# Mutating a minibinder against a DUF5678 domain-containing protein

Target, from a DUF5678 domain-containing protein: MVLQTKTLEERINEDFLWLSKNTPKLQESFQERWVAVVDKKVVGVGDDAKQAYNKAKETCPDKEPLLDFIPKKELLVLIL

Starting binder, 68 residues: SNPNLELIRRFLRQLEEALDSKDPDIVRAVFDTVIRRLREEVGMSDEEIEEIEDLFDEIMDVVERAAQ

Co-folded model of the target and the binder:
Amino acid sequence: MVLQTKTLEERINEDFLWLSKNTPKLQESFQERWVAVVDKKVVGVGDDAKQAYNKAKETCPDKEPLLDFIPKKELLVLIL
Amino acid sequence: SNPNLELIRRFLRQLEEALDSKDPDIVRAVFDTVIRRLREEVGMSDEEIEEIEDLFDEIMDVVERAAQ
Repeated sequence: MVLQTKTLEERINEDFLWLSKNTPKLQESFQERWVAVVDKKVVGVGDDAKQAYNKAKETCPDKEPLLDFIPKKELLVLIL
Repeated sequence: SNPNLELIRRFLRQLEEALDSKDPDIVRAVFDTVIRRLREEVGMSDEEIEEIEDLFDEIMDVVERAAQ
């Protein structure tokens, strides 16, 4: 049986799409924090990029995470 | 105000923080996100993205030397 593995770039692209689609949900828990994403999951969180990265490497030492800063959720009152 | 300019400013601040870590692995991890957001959210062309990637390669040479 041959197991098919994803390339690094394919995994990064998939994780980015997941991150982009899920940013509103992530804002509920992690706004104004850095997150590290591996395999469509948040595996590290921190007050700066280094903290988030280091936490992700503790959990997934053999994989390269995506790092992103989660912006504050904007409250839009669209009356116009 | 120009919403693309505000997005670019946000991404530049993220890159600045990554560079402050002085860790090339962290810088690359942040850049992978930022370059994709520039393409998807700002709508930068393939040519613009290639120019940014070339500049980033030069920056990474500096970051990696400083980390030694």

The binder's first helix met target Trp34, Asp48, Ala49 and Phe69. Its second ran from target Lys50 and Tyr53, across the strand bearing Leu67 and Asp68, to a helix presenting Ile12, Asn13 and Phe16.

All structures and binding outcomes here are predictions, with no experimental measurements behind them. Each step mutated the baseline, the best design up to that point. Mutations always refer to the binder.

## Step 1: R36N

Binder Arg36 lay against target Ile12 and Phe16 and hydrogen-bonded to Asn13. With R36N, the binder was predicted to bind less readily. Asparagine kept only the Phe16 contact, probably being too short to reach the others.

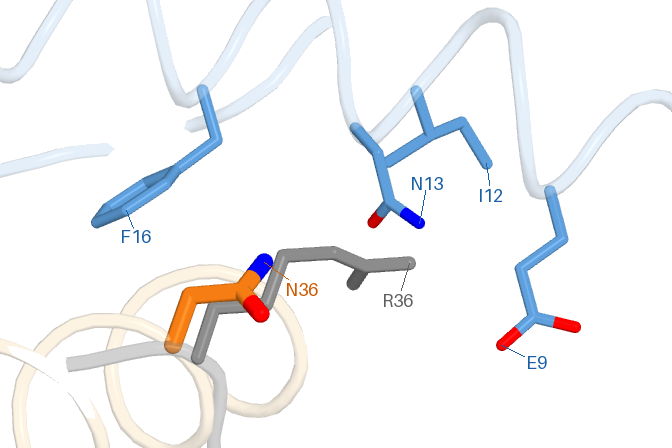
R36N beside target Ile12, Asn13 and Phe16, with the old side chain gray, the new one orange and target residues blue. These views use one predicted model apiece and draw its polar contacts as dashes; the discussion ignores those that don't recur across predictions.

## Step 2: D25I, R37P and E40Q

Binder Asp25 touched target Tyr53, while Arg37 and Glu40 rested on target Phe16, Arg37 also forming a salt bridge with Asp68. According to the model, the mutations sharply decreased binding. No reliable pose emerged. Proline cannot form that bridge and disrupts helices, making it a suspect, though it was not tested alone.

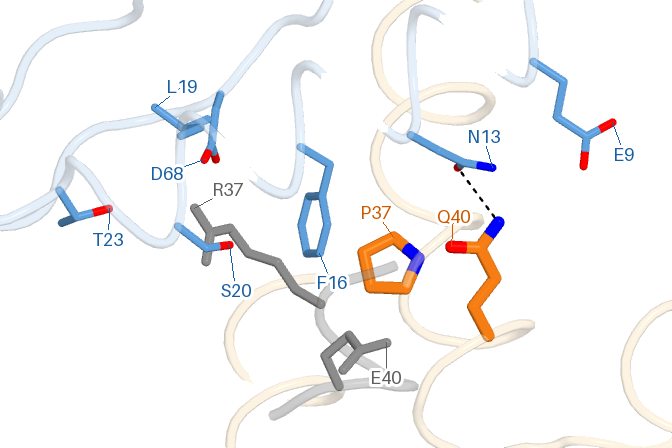
R37P and E40Q near target Phe16, Ser20 and Asp68.

## Step 3: Q14R, E17L and R37V

Binder Gln14 touched target Trp34 and Phe69, Glu17 hydrogen-bonded to target Trp34 and the Ala49 backbone, and Arg37 paired with target Asp68. Relative to the baseline, predicted affinity was much lower. The binder could not be placed with confidence, possibly because leucine and valine removed polar anchors from both helices.

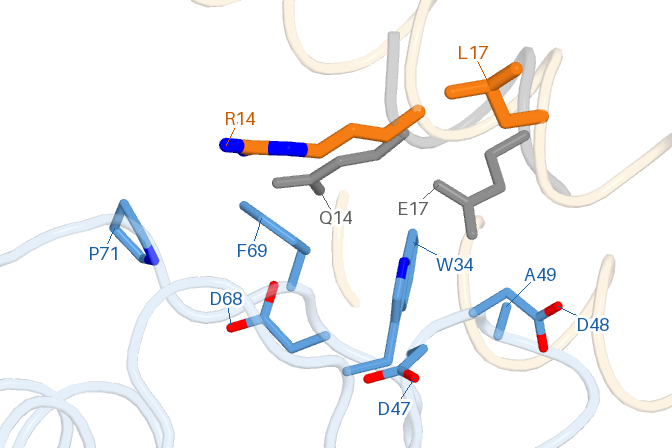
Q14R and E17L, overlaid on the earlier pose, near target Trp34, Ala49 and Phe69.

## Step 4: I26K, A29E and R36N

Binder Ile26 sat against target Lys50 and Tyr53, Ala29 against Leu67, and Arg36 across Ile12, Asn13 and Phe16. The mutant was predicted to bind far less readily, and its position was uncertain. Charges at two nonpolar contacts may have compounded the cost of R36N.

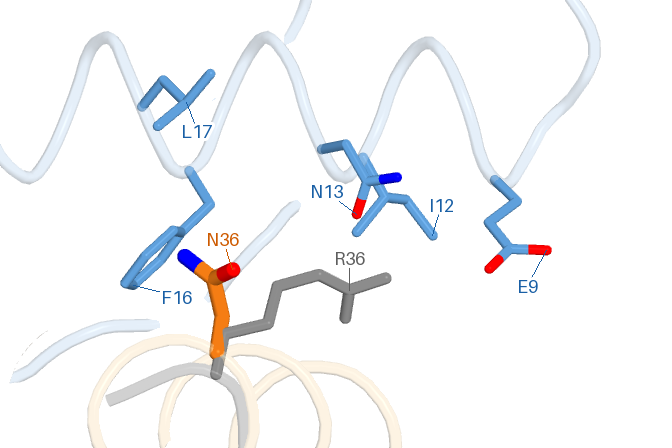
R36N, overlaid on the earlier pose, near target Ile12, Asn13 and Phe16.

## Step 5: R10A, E17M and D32E

Binder Arg10 grazed target Pro71, Glu17 engaged Trp34, Asp48 and Ala49, and Asp32 touched Ile12. In the model, these mutations greatly decreased binding. Ala10 made no lasting contact, Glu32 stayed on target Ile12, and Met17 kept only target Trp34. The lost hydrogen bond to the Ala49 backbone may have contributed.

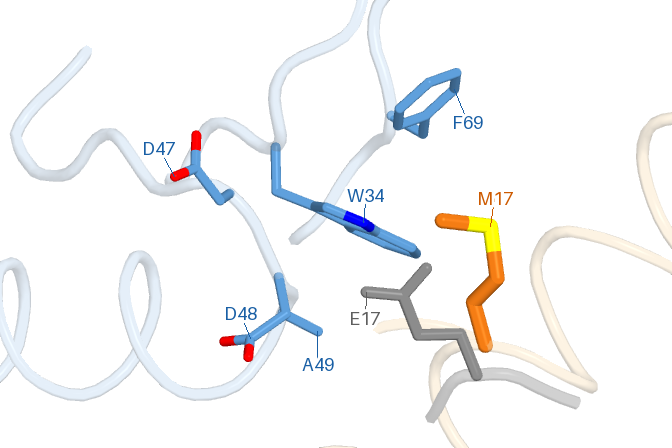
E17M near target Trp34, Asp48 and Ala49.

## Step 6: E17D

Binder Glu17 leaned on target Trp34 and Asp48, hydrogen-bonding to Trp34 and the Ala49 backbone. E17D raised the predicted affinity and was carried into the baseline.

Aspartate gave up the hydrogen bond to Trp34 but kept the rest. Binder Ser21 now reached target Lys50, and Ile26 reached Ala49. The shorter side chain may have let the helices settle closer while its carboxylate still accepted the backbone hydrogen bond.

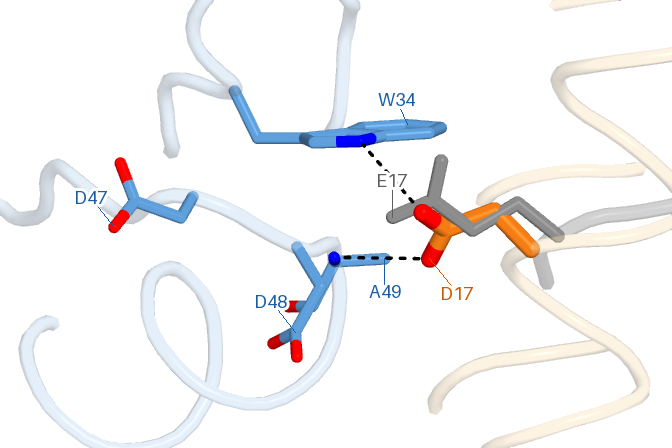
E17D near target Trp34, Asp48 and Ala49.

## Step 7: R10Q, R37I and E40L

Binder Arg10 touched target Pro71. Arg37 and Glu40 covered target Phe16, with Arg37 also bonding to Ser20 and Asp68. The mutant was expected to bind much less readily, and no dependable complex was found. Isoleucine cannot replace arginine's polar interactions, although the other mutations may share responsibility.

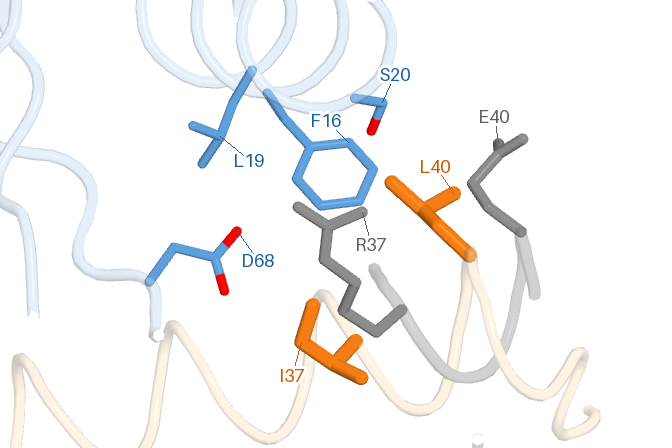
R37I and E40L near target Phe16, Ser20 and Asp68.

## Step 8: E40T

Binder Glu40 rested on target Phe16. According to the model, E40T left binding essentially unaffected, and it was not kept. Threonine touched the same ring, suggesting that this contact did not need a negative charge.

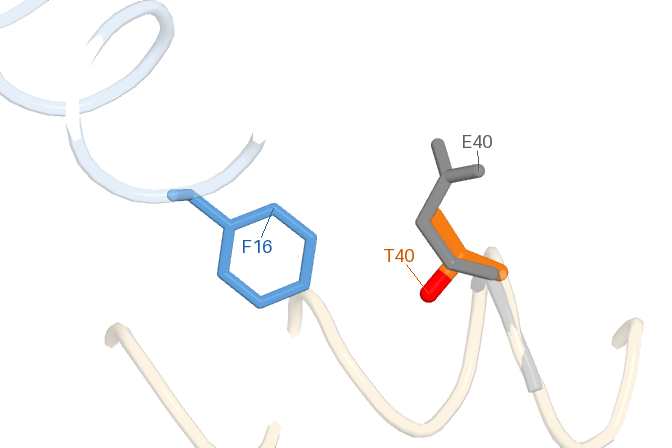
E40T beside target Phe16.

## Step 9: R37K

Binder Arg37 contacted target Phe16, Ser20 and Asp68. With R37K, predicted affinity was about level with the baseline, which retained arginine. Lysine preserved the Phe16 packing and Asp68 salt bridge but not the Ser20 hydrogen bond. A long, positively charged side chain appeared sufficient.

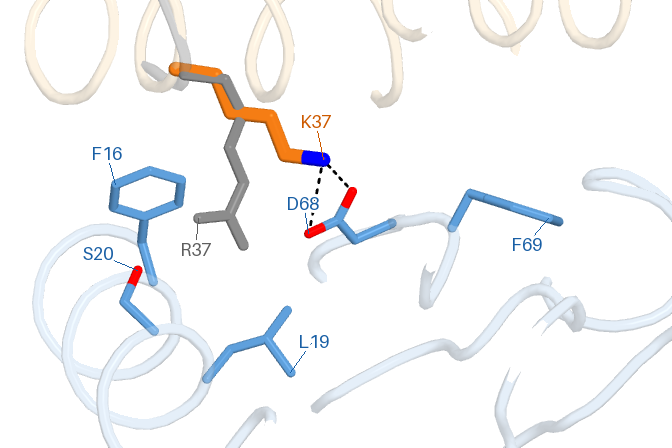
R37K near target Phe16, Ser20 and Asp68.

## Step 10: S21E, V30M and R36L

Binder Ser21 touched target Lys50, Val30 sat against Trp34 and Leu67, and Arg36 spanned Ile12, Asn13 and Phe16. The mutant was predicted to bind far less readily.

Glu21 scarcely reached target Lys50, Met30 traded Leu67 for Ala49, and Leu36 lost Ile12 and the Asn13 hydrogen bond. Binder Gln14 also left target Trp34 and Phe69, perhaps because the longer methionine displaced the first helix.

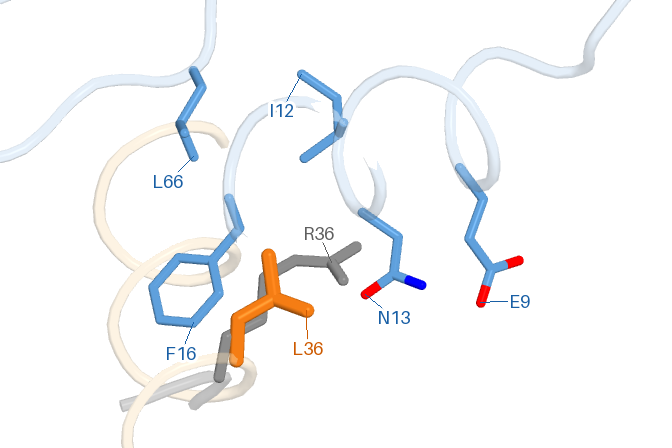
R36L near target Ile12, Asn13 and Phe16.

## Step 11: R10F, Q14L and D17K

Binder Arg10 touched target Pro71, Gln14 met Trp34 and Phe69, and Asp17 bonded to the Ala49 backbone. Modelled binding decreased steeply.

Phe10 reached target Phe69, Leu75 and Ile79, and Leu14 kept glutamine's partners, but Lys17 only brushed target Trp34. The added hydrophobic packing apparently could not offset the losses, which included the Ala49 hydrogen bond.

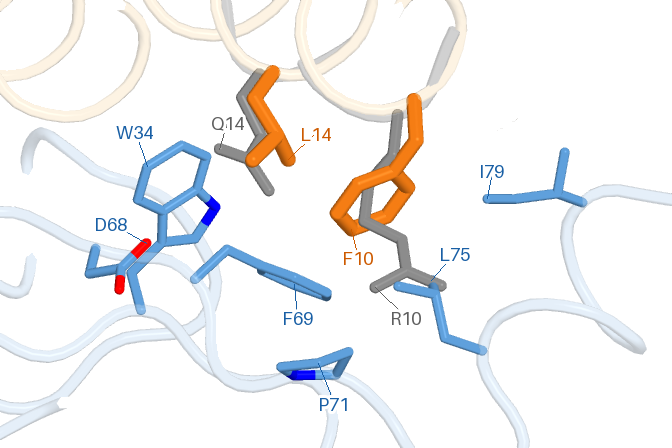
R10F and Q14L near target Trp34, Phe69, Leu75 and Ile79.

## Step 12: R36T

Binder Arg36 lay over target Ile12 and Phe16 and bonded to Asn13. R36T lowered the predicted affinity. Like asparagine, threonine held only Phe16, again pointing to a need for reach. Binder Arg37 also lost its hydrogen bond to target Ser20.

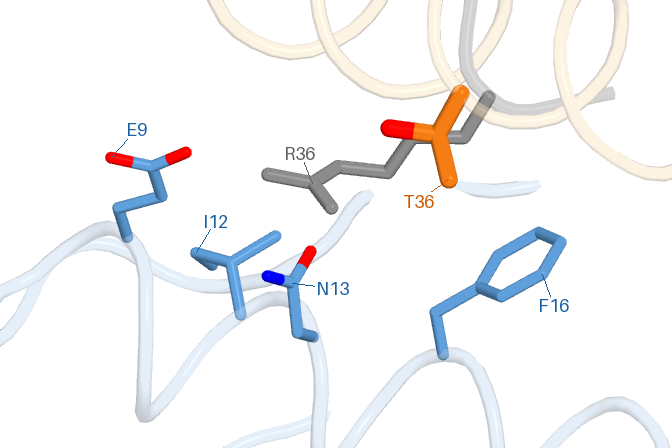
R36T near target Ile12, Asn13 and Phe16.

## Step 13: R10V, I26F and E40M

Binder Arg10 touched target Pro71, Ile26 nestled against Ala49, Lys50 and Tyr53, and Glu40 met Phe16. The mutant was predicted to bind much less readily.

Val10 moved onto target Trp34 and Phe69, Phe26 added Leu67, and Met40 kept Phe16. The binder shifted, however, pulling Asp17 off target Trp34 and Asp48. The bulky ring at 26 was one possible cause.

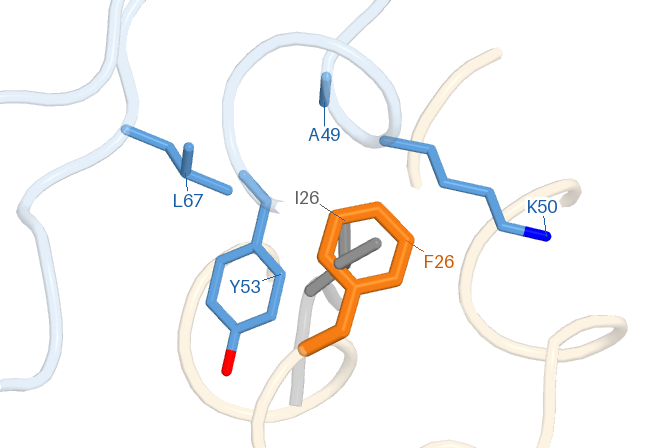
I26F near target Ala49, Lys50, Tyr53 and Leu67.

## Step 14: D17K, D25I and R36W

Binder Asp17 bonded to the target's Ala49 backbone, Asp25 lay near the like-charged Glu64, and Arg36 spanned Ile12, Asn13 and Phe16. According to the model, the mutations strongly decreased binding.

Ile25 touched target Tyr53, and Trp36 bonded to Asn13 and packed against target Phe16 and Leu17, though not Ile12. Lys17 again lacked the Ala49 hydrogen bond, a plausible contributor shared with step 11.

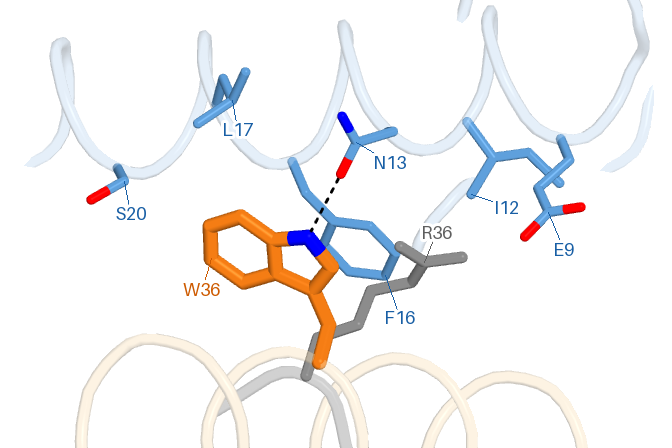
R36W near target Ile12, Asn13, Phe16 and Leu17.

## Step 15: A29S

Binder Ala29 sat against target Leu67. A29S left predicted affinity roughly unchanged and was not adopted. Serine kept that contact and added hydrogen bonds to the target backbone at Pro65 and Leu67. These may only have repaid the cost of removing water from its hydroxyl.

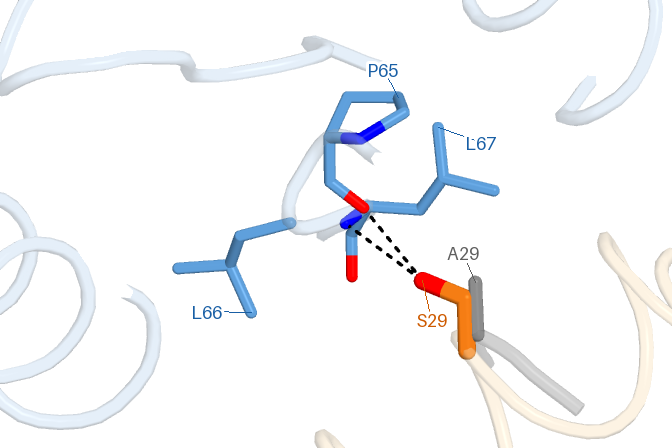
A29S beside target Pro65, Leu66 and Leu67.

## Step 16: R10H, D32Q and T33L

Binder Arg10 touched target Pro71, and Asp32 skimmed Ile12. Binder Thr33 lay along target Leu66, Leu67 and Asp68, hydrogen-bonding to the Leu67 backbone. The mutant was expected to bind far less readily, with no trustworthy pose. Leucine lacks threonine's hydroxyl and may have crowded the strand, but its effect was not isolated.

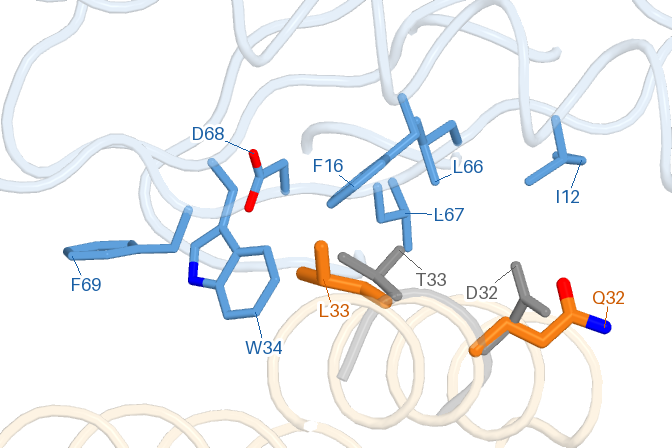
T33L and D32Q near target Ile12, Leu66, Leu67 and Asp68.

## Step 17: Q14N, D25N and I26V

Binder Gln14 touched target Trp34 and Phe69, Asp25 lay near Glu64, and Ile26 met Ala49, Lys50 and Tyr53. In the model, the mutations increased binding, and all three entered the baseline.

Asn14 kept only target Trp34, Asn25 rested on Tyr53, and Val26 retained isoleucine's partners. Binder Asp23 gained a salt bridge with target Lys50. Less repulsion from Glu64 and a closer fit of smaller side chains could both have helped, but no single mutation could be credited.

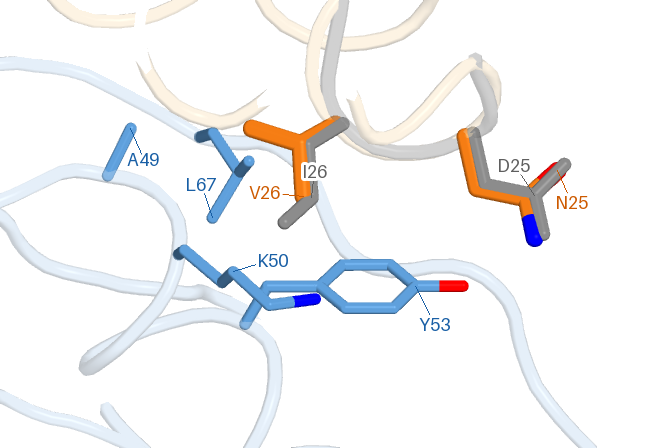
I26V and D25N near target Ala49, Lys50 and Tyr53.

## Step 18: N14I

Binder Asn14 touched target Trp34. N14I lowered predicted affinity relative to the baseline and was dropped. Isoleucine added target Phe69, but binder Thr33 lost target Leu66 and Arg37 lost its Ser20 hydrogen bond. The branched side chain may have nudged the second helix out of place.

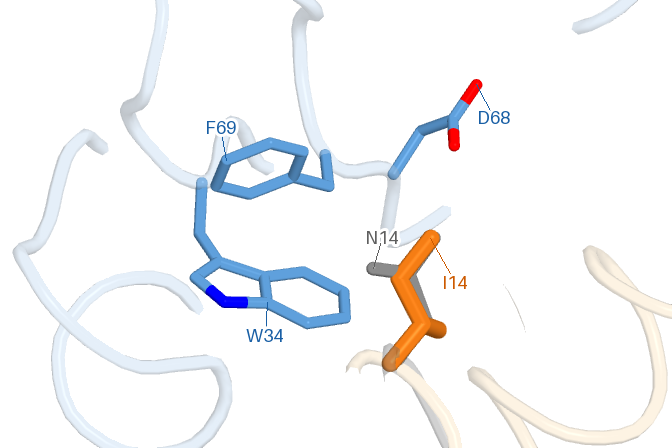
N14I near target Trp34, Asp68 and Phe69.

## The best design

The step 17 design, carrying Q14N, E17D, D25N and I26V, was the best overall. It was predicted to bind far better than the starting binder, with a confidently modelled interface.

Final sequence: SNPNLELIRRFLRNLEDALDSKDPNVVRAVFDTVIRRLREEVGMSDEEIEEIEDLFDEIMDVVERAAQ

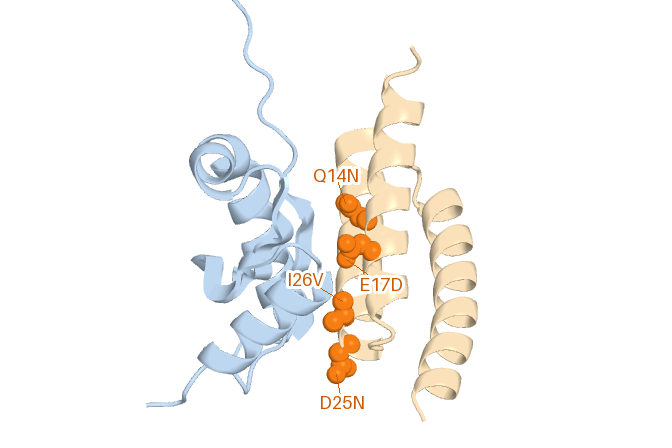
The final complex, with the target pale blue, the binder pale orange and side chains that differ from the start as orange spheres.

## What this target wants

The predictions favored a short hydrogen-bond acceptor at binder position 17, with aspartate meeting the target's Ala49 backbone beside Trp34. Position 36 favored arginine, long enough to span target Ile12, Asn13 and Phe16. Position 37 took either arginine or lysine, packing on target Phe16 and pairing with Asp68.

Between these anchors, the predictions favored compact side chains, mostly on evidence from combined mutations. Binder Val26 fitted against target Ala49, Lys50 and Tyr53, Val30 against Trp34 and Leu67, and Thr33 along the strand, bonded to the Leu67 backbone. Neutral asparagines suited positions 14 and 25, and binder Asp23 paired with target Lys50. Position 29 tolerated alanine or serine, and position 40 glutamate or threonine.

The predictions argued against short side chains at 36 and isoleucine at 14. Less directly, they disfavored nonpolar or positive residues at 17, loss of the charge at 37, and extra bulk at 26, 30 or 33. Added hydrophobic contact did not improve predicted binding when it came at the expense of the polar anchors.